# Tuning a nanobody against a ribonuclease P protein

The surface this nanobody covers is mostly helical: a long helix studded with charged side chains, part of a neighbouring helix and some flanking loops. It belongs to the ribonuclease P protein component of a Bdellovibrionales bacterium.

Target: MVSDSQKRLKSLRSRSDFLEISRTGSQIKPCGWLILAHRQNTLREIRCGWTIPRYVGGAVVRNRLRRWCREYFRTHSSLRRKSLDINIIFRRREKGFYKNVEREELYSCLDRAVGKLARKTK

Starting nanobody: QVQLVESGGGLVQAGGSLRLSCAASGSISSFASMGWYRQAPGKQRELVATIRSNYPPRYADSVKGRFTISRDNAKNTVYLQMNSLKPEDTAVYYCRHFSWEGESLVSYWGQGTQVTVSS

Folding the sequences together gives this model.
């Protein structure tokens, strides 16, 4: 049987999905540069989106952060079965900030956000 | 305010094993992760292995299957079991500790321990 970490991570599909999270969802701010926005869905599985605006950096930086976020949630087995839509939002920082962000820093922030999320959705 | 003490380095023949230890002490308020990095002469420091609470460890591709990171949460100590050592594993190995201080993620480095693998 294929493990949850091997299954393709579902994405938020439409602009309206993102807008619904923004309008009716909740936010967790685990650190000074990341927001986890979330809302309950009815799908018995997580769907993930990434808001990584141009102020974060060039395409190389943005694509790297997107890949790291996708891998984080793809391998997080307990979250993958939750009925949640999430959007990871990168906040504005000074120029060059995100170029220097390490994977371990991002993952530590995501761990904090996910820990707080688990308390809210119990 | 966190102090890190690495130990366990030394000289070993290729194919041999070593176990590194890193004990964290001081004001450890909110653990985020610990890991091992290494720096060979003339090269940039690189991640070797990292461990977080309740998640599988992550390893550099060059050490997968040979190195194992583990943590004793009660002692705030991480270990790096290094098997099947190769000359290219020769480096100074540094422990790094990430912890939360308020909303800021802060990291601390150990002073390093030398690992030398002879052919």
């Amino acid at each position: 049987m294929v493990s949850d970490s091997q299954k393709r991570l579902k994405s938020l599909r439409s602009r309206s999905d993102f807008l619904e999270i923004s309008r009716t969802g909740s936010q967790i701010k685990p650190c000074g540069w990341l927001i986890l926005a979330h809302r309950q869905n009815t799908l018995r599985e997580i769907r993930c989106g990434w808001t990584i605006p141009r102020y974060v950096g060039g395409a190389v930086v943005r694509n790297r952060l997107r890949r790291w976020c996708r891998e984080y949630f793809r391998t997080h087995s307990s979250l993958r079965r939750k009925s949640l839509d999430i959007n990871i939002i990168f906040r504005r920082r000074e120029k060059g900030f995100y170029k220097n962000v390490e994977r371990e820093e991002l993952y530590s922030c995501l761990d904090r956000a996910v820990g707080k999320l688990a308390r809210k959705t119990k | 305010q966190v102090q890190l003490v690495e130990s366990g380095g030394g000289l070993v023949q290729a194919g041999g094993s070593l176990r590194l230890s890193c004990a964290a002490s001081g004001s450890i308020s909110s653990f985020a992760s610990m890991g091992w990095y290494r720096q060979a002469p003339g090269k940039q420091r690189e991640l070797v292995a990292t461990i977080r609470s309740n998640y599988p460890p992550r390893y550099a591709d060059s050490v997968k299957g040979r190195f194992t990171i583990s943590r004793d949460n009660a002692k705030n100590t991480v270990y790096l079991q290094m098997n099947s050592l190769k000359p290219e594993d020769t480096a100074v190995y540094y422990c790094r500790h990430f912890s939360w201080e308020g909303e800021s993620l802060v990291s601390y480095w150990g002073q390093g321990t030398q690992v030398t693998v002879s052919s």

Numbering runs sequentially along each chain, with no antibody scheme. All structures and binding changes here come from a computational model, and none are measured. Substitutions are always in the binder, and each step is compared with the working design, the best one so far.

## 1. F98M

F98 in CDR3 lies against target E104 and E105. With F98M, predicted association is on par with the working design, so F98 stays. Methionine touches only E104, suggesting that the ring is dispensable.

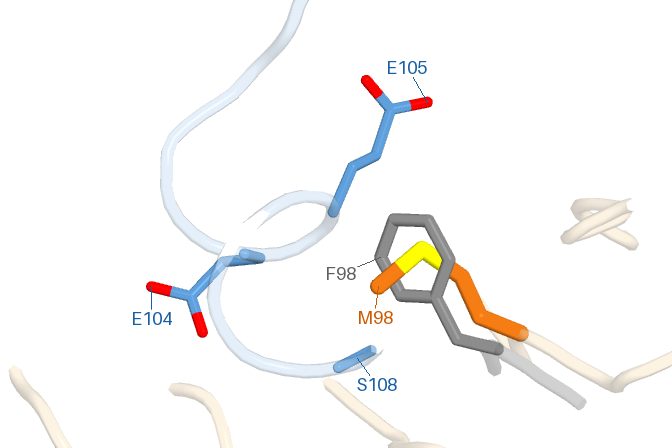
F98M near target E104, E105 and S108, with the old side chain gray, the new one orange and target residues blue. These views use one predicted model apiece and draw its polar contacts as dashes; the text goes by what most predictions agree on, which may be fewer bonds.

## 2. S33A

S33 in CDR1 just grazes target S108. Per the model, binding after S33A moves neither up nor down, and serine stays. Alanine grazes the same residue, so the hydroxyl seems to add little at this stage.

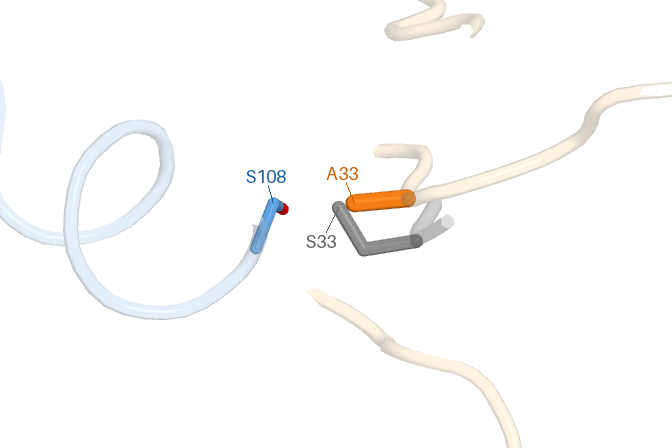
S33A beside target S108.

## 3. W100F

W100 in CDR3 rests on target C31, S108, C109 and R112. W100F is predicted to leave the binder better able to bind, and it joins the working design.

Phenylalanine gives up C31 but keeps the rest, while binder E103 gains a backbone-to-backbone hydrogen bond with target G32. The smaller ring may let CDR3 settle closer to that loop.

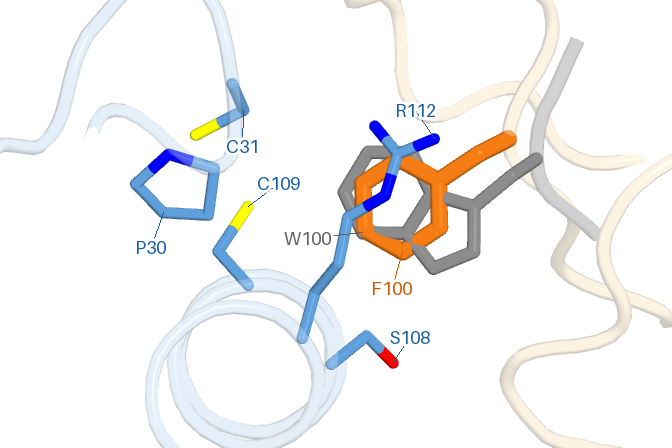
W100F among target P30, C31, S108, C109 and R112.

## 4. R52Y

R52 in CDR2 packs against target Y107 and D111, forming a salt bridge with the latter. Introducing R52Y is expected to lower binding sharply, so it is set aside.

Tyrosine touches target E104, Y107, S108 and D111 and hydrogen-bonds to D111. However, the salt bridge goes, as does binder Y55's hydrogen bond to target Y72. In these surroundings, the ring apparently cannot make up for those losses.

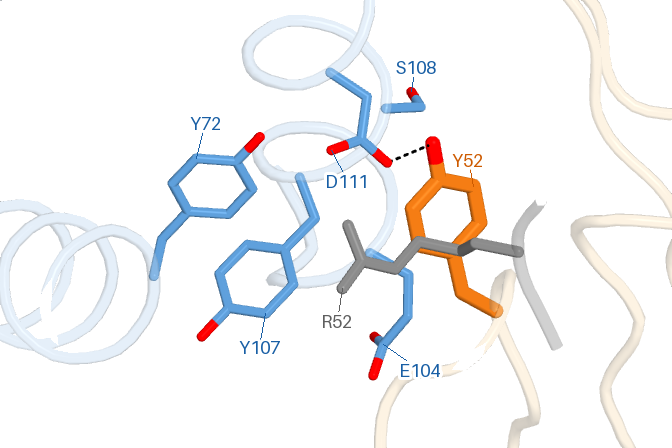
R52Y with target Y72, E104, Y107, S108 and D111.

## 5. R96D

R96 in CDR3 forms a salt bridge with target E102. R96D is modelled as a strongly affinity-reducing change and is dropped. No reliable pose emerges, but reversing the charge beside an acidic patch plausibly turns attraction into repulsion.

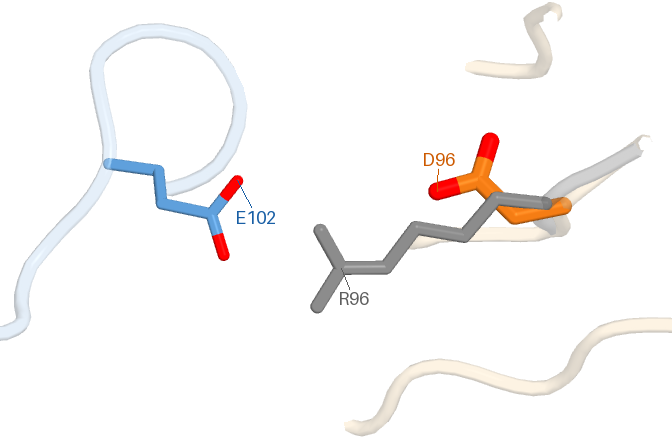
R96D near target E102, with the variant laid onto the earlier design's pose.

## 6. E103H

Binder E103 in CDR3 touches target C31 and makes the backbone bond to G32. With E103H, computed association matches the working design, which keeps glutamate.

Histidine preserves both contacts and adds a hydrogen bond to the backbone of target K29. The main chain probably matters more here than the side chain.

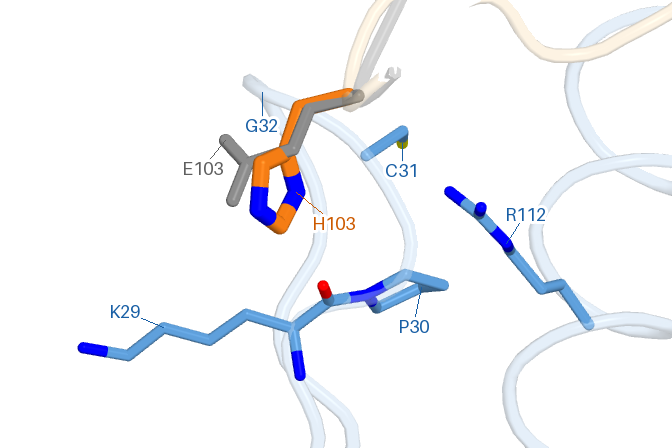
E103H alongside target K29, P30, C31, G32 and R112.

## 7. R52Y+F98M

Binder R52 still contacts target Y107 and D111, and F98 rests on target E104 and E105. Per the model, binding after R52Y+F98M moves upward, and both are carried forward.

Y52 now packs only on target Y107, and M98 on E104. The backbones of binder S53 and N54 gain hydrogen bonds to target D111, while binder Y55 trades its bonds to target Y72 and H76 for packing on Y72.

Earlier, F98M alone was neutral and R52Y alone was very costly, so the gain belongs to the pair. Perhaps the flexible methionine lets tyrosine sit differently, bringing the CDR2 backbone to D111.

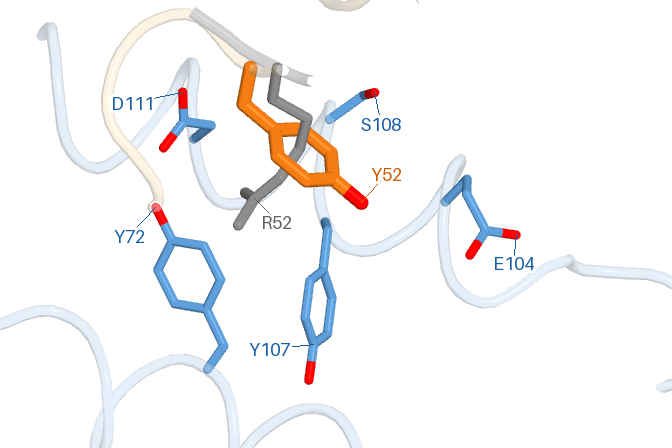
R52Y, made together with F98M, amid target Y72, E104, Y107, S108 and D111.

## 8. S30E

S30 in CDR1 only brushes target R112. The S30E variant is predicted to be far less able to bind and is discarded.

Glutamate finds no stable partner, despite the nearby arginine. Binder S33 loses a hydrogen bond to target S108, Y52 leaves target Y107, and S53 loses its backbone bond to target D111. The cost seems to come from a shifted interface.

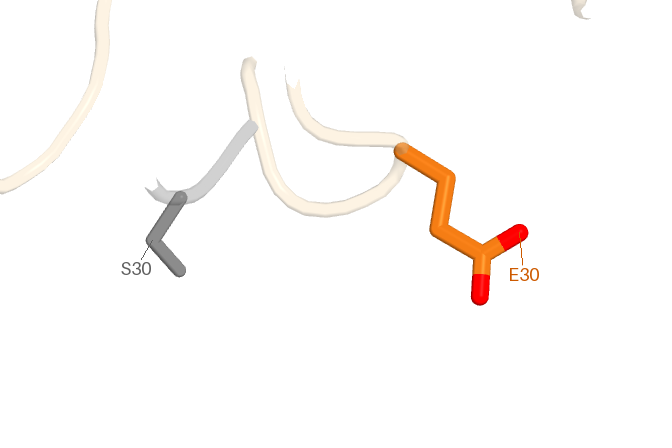
S30E, with the old binder laid onto the new pose and no target residue close enough to draw.

## 9. S53N+F100Y

S53 in CDR2 bonds to target D111 through its backbone, and F100 sits on target S108, C109 and R112. Introducing S53N+F100Y is expected to lower binding greatly, and neither is kept.

Y100 adds target C31 and hydrogen-bonds to target W33 and the E105 backbone. N53 still bonds to D111, but the backbone bonds from binder positions 53 and 54 disappear. Losing those may outweigh the additions, though neither substitution can be blamed alone.

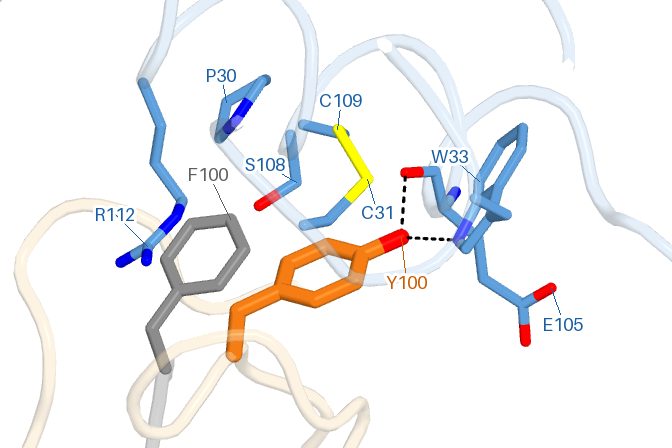
F100Y among target P30, C31, W33, E105, S108, C109 and R112.

## 10. P56V

P56 in CDR2 leans on target T75. P56V is modelled as affinity-neutral, so proline remains. Valine hardly reaches T75, but binder Y55 gains a hydrogen bond to it, which may compensate.

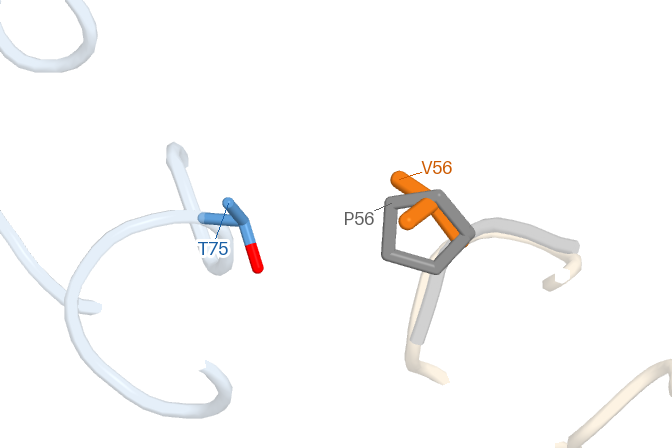
P56V next to target T75.

## 11. Y52L

Binder Y52 packs against target Y107. With Y52L, predicted association is level with the working design, and tyrosine stays.

Leucine covers target Y107 and D111, although binder R96 loses a salt bridge to target E105. With M98 present, hydrophobic bulk seems sufficient at position 52.

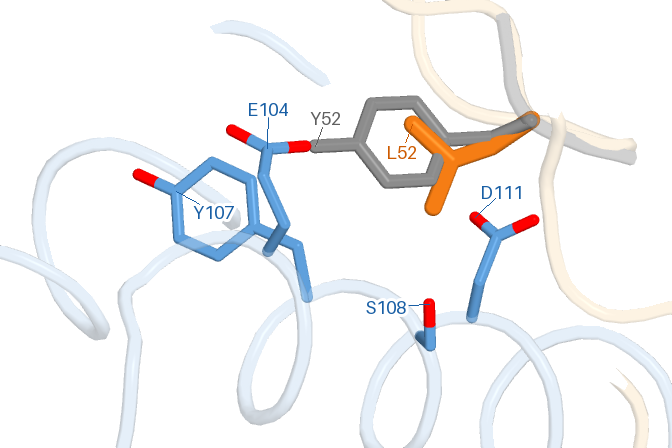
Y52L with target E104, Y107, S108 and D111.

## 12. Y55F

Y55 in CDR2 nestles among target Y72, T75, H76 and Y107, its backbone bonded to D111. Per the model, binding after Y55F holds steady, and Y55 is retained. Phenylalanine reproduces all these contacts, so the ring and backbone appear to do the work.

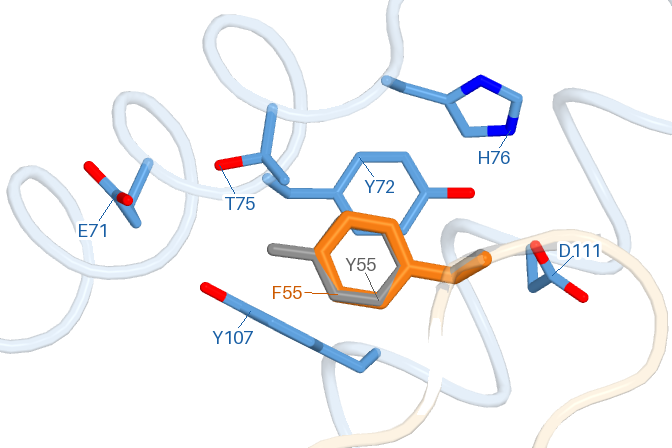
Y55F surrounded by target E71, Y72, T75, H76, Y107 and D111.

## 13. N54I

N54 in CDR2 touches target D111 and bonds to it through the backbone. N54I is predicted to leave the binder better able to bind and enters the working design.

Isoleucine keeps those contacts and reaches target H76. Binder S53 gains a further hydrogen bond to D111, and Y52 picks up target E104. A nonpolar side chain probably adds packing while sheltering the bonds around D111.

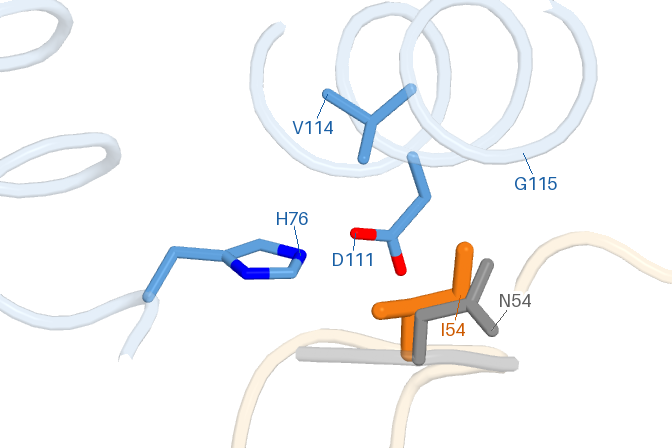
N54I near target H76, D111, V114 and G115.

## 14. L105R

Binder L105 in CDR3 rests on target E105 and S108. Introducing L105R is expected to lower binding, so leucine stays.

Arginine forms a salt bridge with target E105 and reaches target F97, N100 and V101. Meanwhile, binder G102 and E103 lose their backbone bonds to target R112 and G32, respectively. The new charge pair seems to come at the price of displacing CDR3.

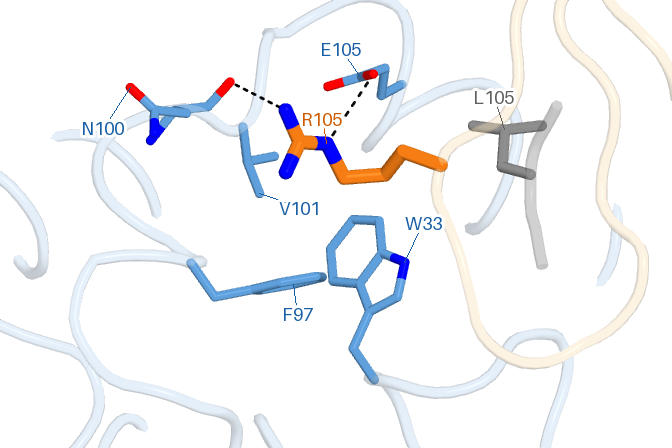
L105R near target W33, F97, N100, V101 and E105, with the old binder laid onto the new pose.

## 15. I54L

Binder I54 packs on target H76 and D111, with a backbone bond to D111. I54L is an affinity-neutral change in the model, and isoleucine is kept. Leucine holds the bond and swaps H76 for target V114, suggesting that either branched hydrophobe fits.

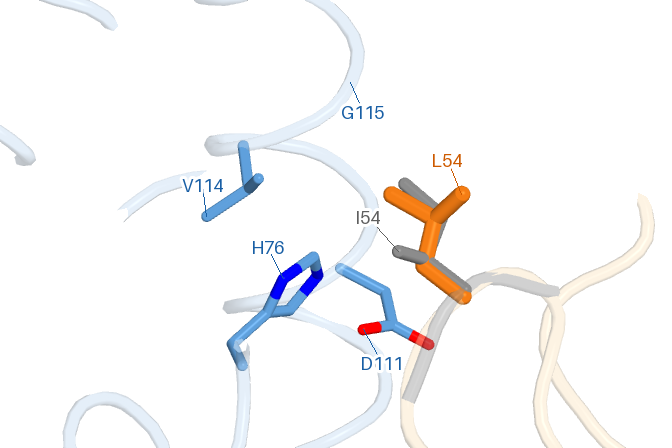
I54L near target H76, D111, V114 and G115.

## 16. Y52H+L105D

Binder Y52 lies on target E104 and Y107, and binder L105 on target E105 and S108. With Y52H+L105D, predicted association is heavily disfavored, and the pair is dropped.

The model settles on no dependable pose. Aspartate could repel target E105 and histidine could weaken the packing on Y107, but their effects cannot be separated.

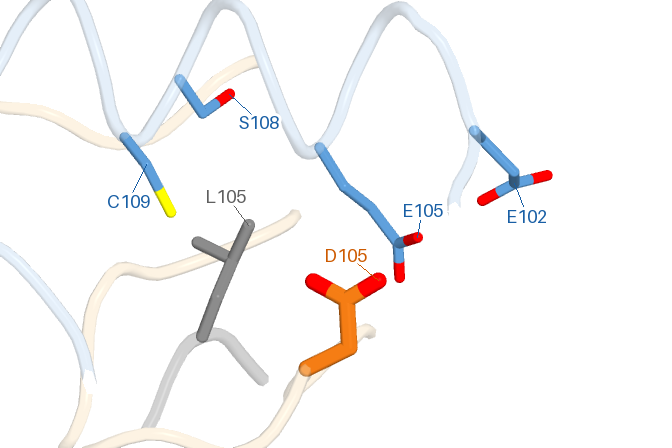
L105D by target E102, E105, S108 and C109, with the variant laid onto the earlier design's pose.

## 17. S33N+S53N

Binder S33 hydrogen-bonds to target S108, and S53 to target D111 through both backbone and side chain. Per the model, binding after S33N+S53N moves steeply downward, so both serines stay.

Each asparagine still bonds to its partner, but binder positions 53 and 54 lose their backbone bonds to D111, and I54 leaves target H76. The echo of step 9 makes S53N a suspect, although it is never tested alone.

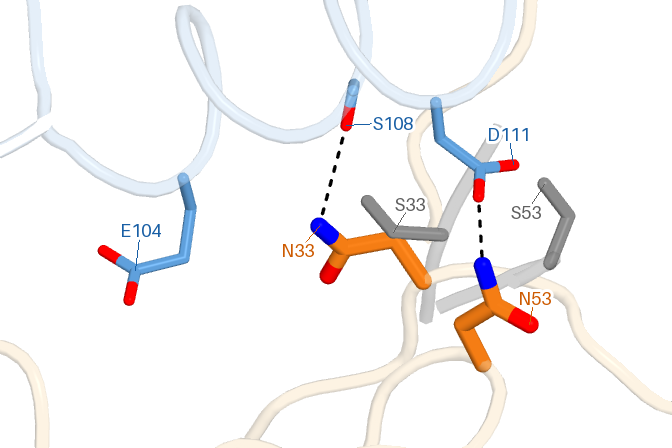
S33N+S53N with target E104, S108 and D111.

## 18. L105Q

Binder L105 again starts against target E105 and S108. The L105Q variant is predicted to be much less able to bind and is not adopted.

Glutamine hydrogen-bonds to target W33, S108 and the E105 backbone, yet binder S33 loses its bond to S108 and S53 lets go of target D111. As with arginine, new polar contacts here seem to unsettle better ones elsewhere.

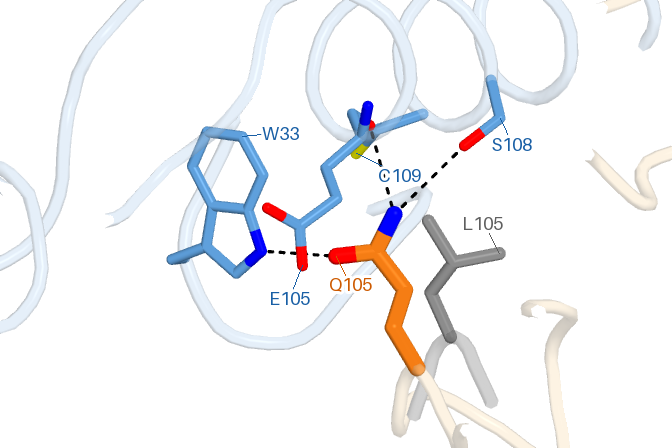
L105Q among target W33, E105, S108 and C109.

## What this target wants

The best design overall comes from step 13 and carries R52Y+N54I+F98M+W100F. It is predicted to bind far better than the start, with a confidently modelled interface.

Final nanobody: QVQLVESGGGLVQAGGSLRLSCAASGSISSFASMGWYRQAPGKQRELVATIYSIYPPRYADSVKGRFTISRDNAKNTVYLQMNSLKPEDTAVYYCRHMSFEGESLVSYWGQGTQVTVSS

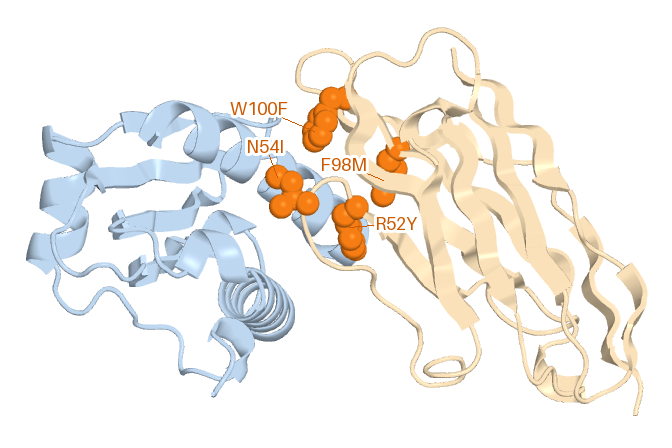
The final complex, with the target pale blue, the binder pale orange and side chains that differ from the start as orange spheres.

In CDR2, the predictions favor backbone hydrogen bonds from positions 53 to 55 to target D111. Around them go serine at 53, isoleucine or leucine at 54, and an aromatic ring at 55 against target Y72, T75 and Y107. Tyrosine or leucine suits 52 when methionine occupies 98.

In CDR3, they favor arginine at 96 facing target E102 and E105, phenylalanine at 100 over target S108, C109 and R112, and leucine at 105. Binder positions 56 and 103 tolerate the alternatives tried.

The predictions argue against acids at binder positions 30 and 96, polar or charged residues at 105, Y52 alongside F98 and, less certainly, asparagine at 53. New side-chain hydrogen bonds and salt bridges repeatedly fail to pay off when the interface's existing hydrogen bonds are lost with them.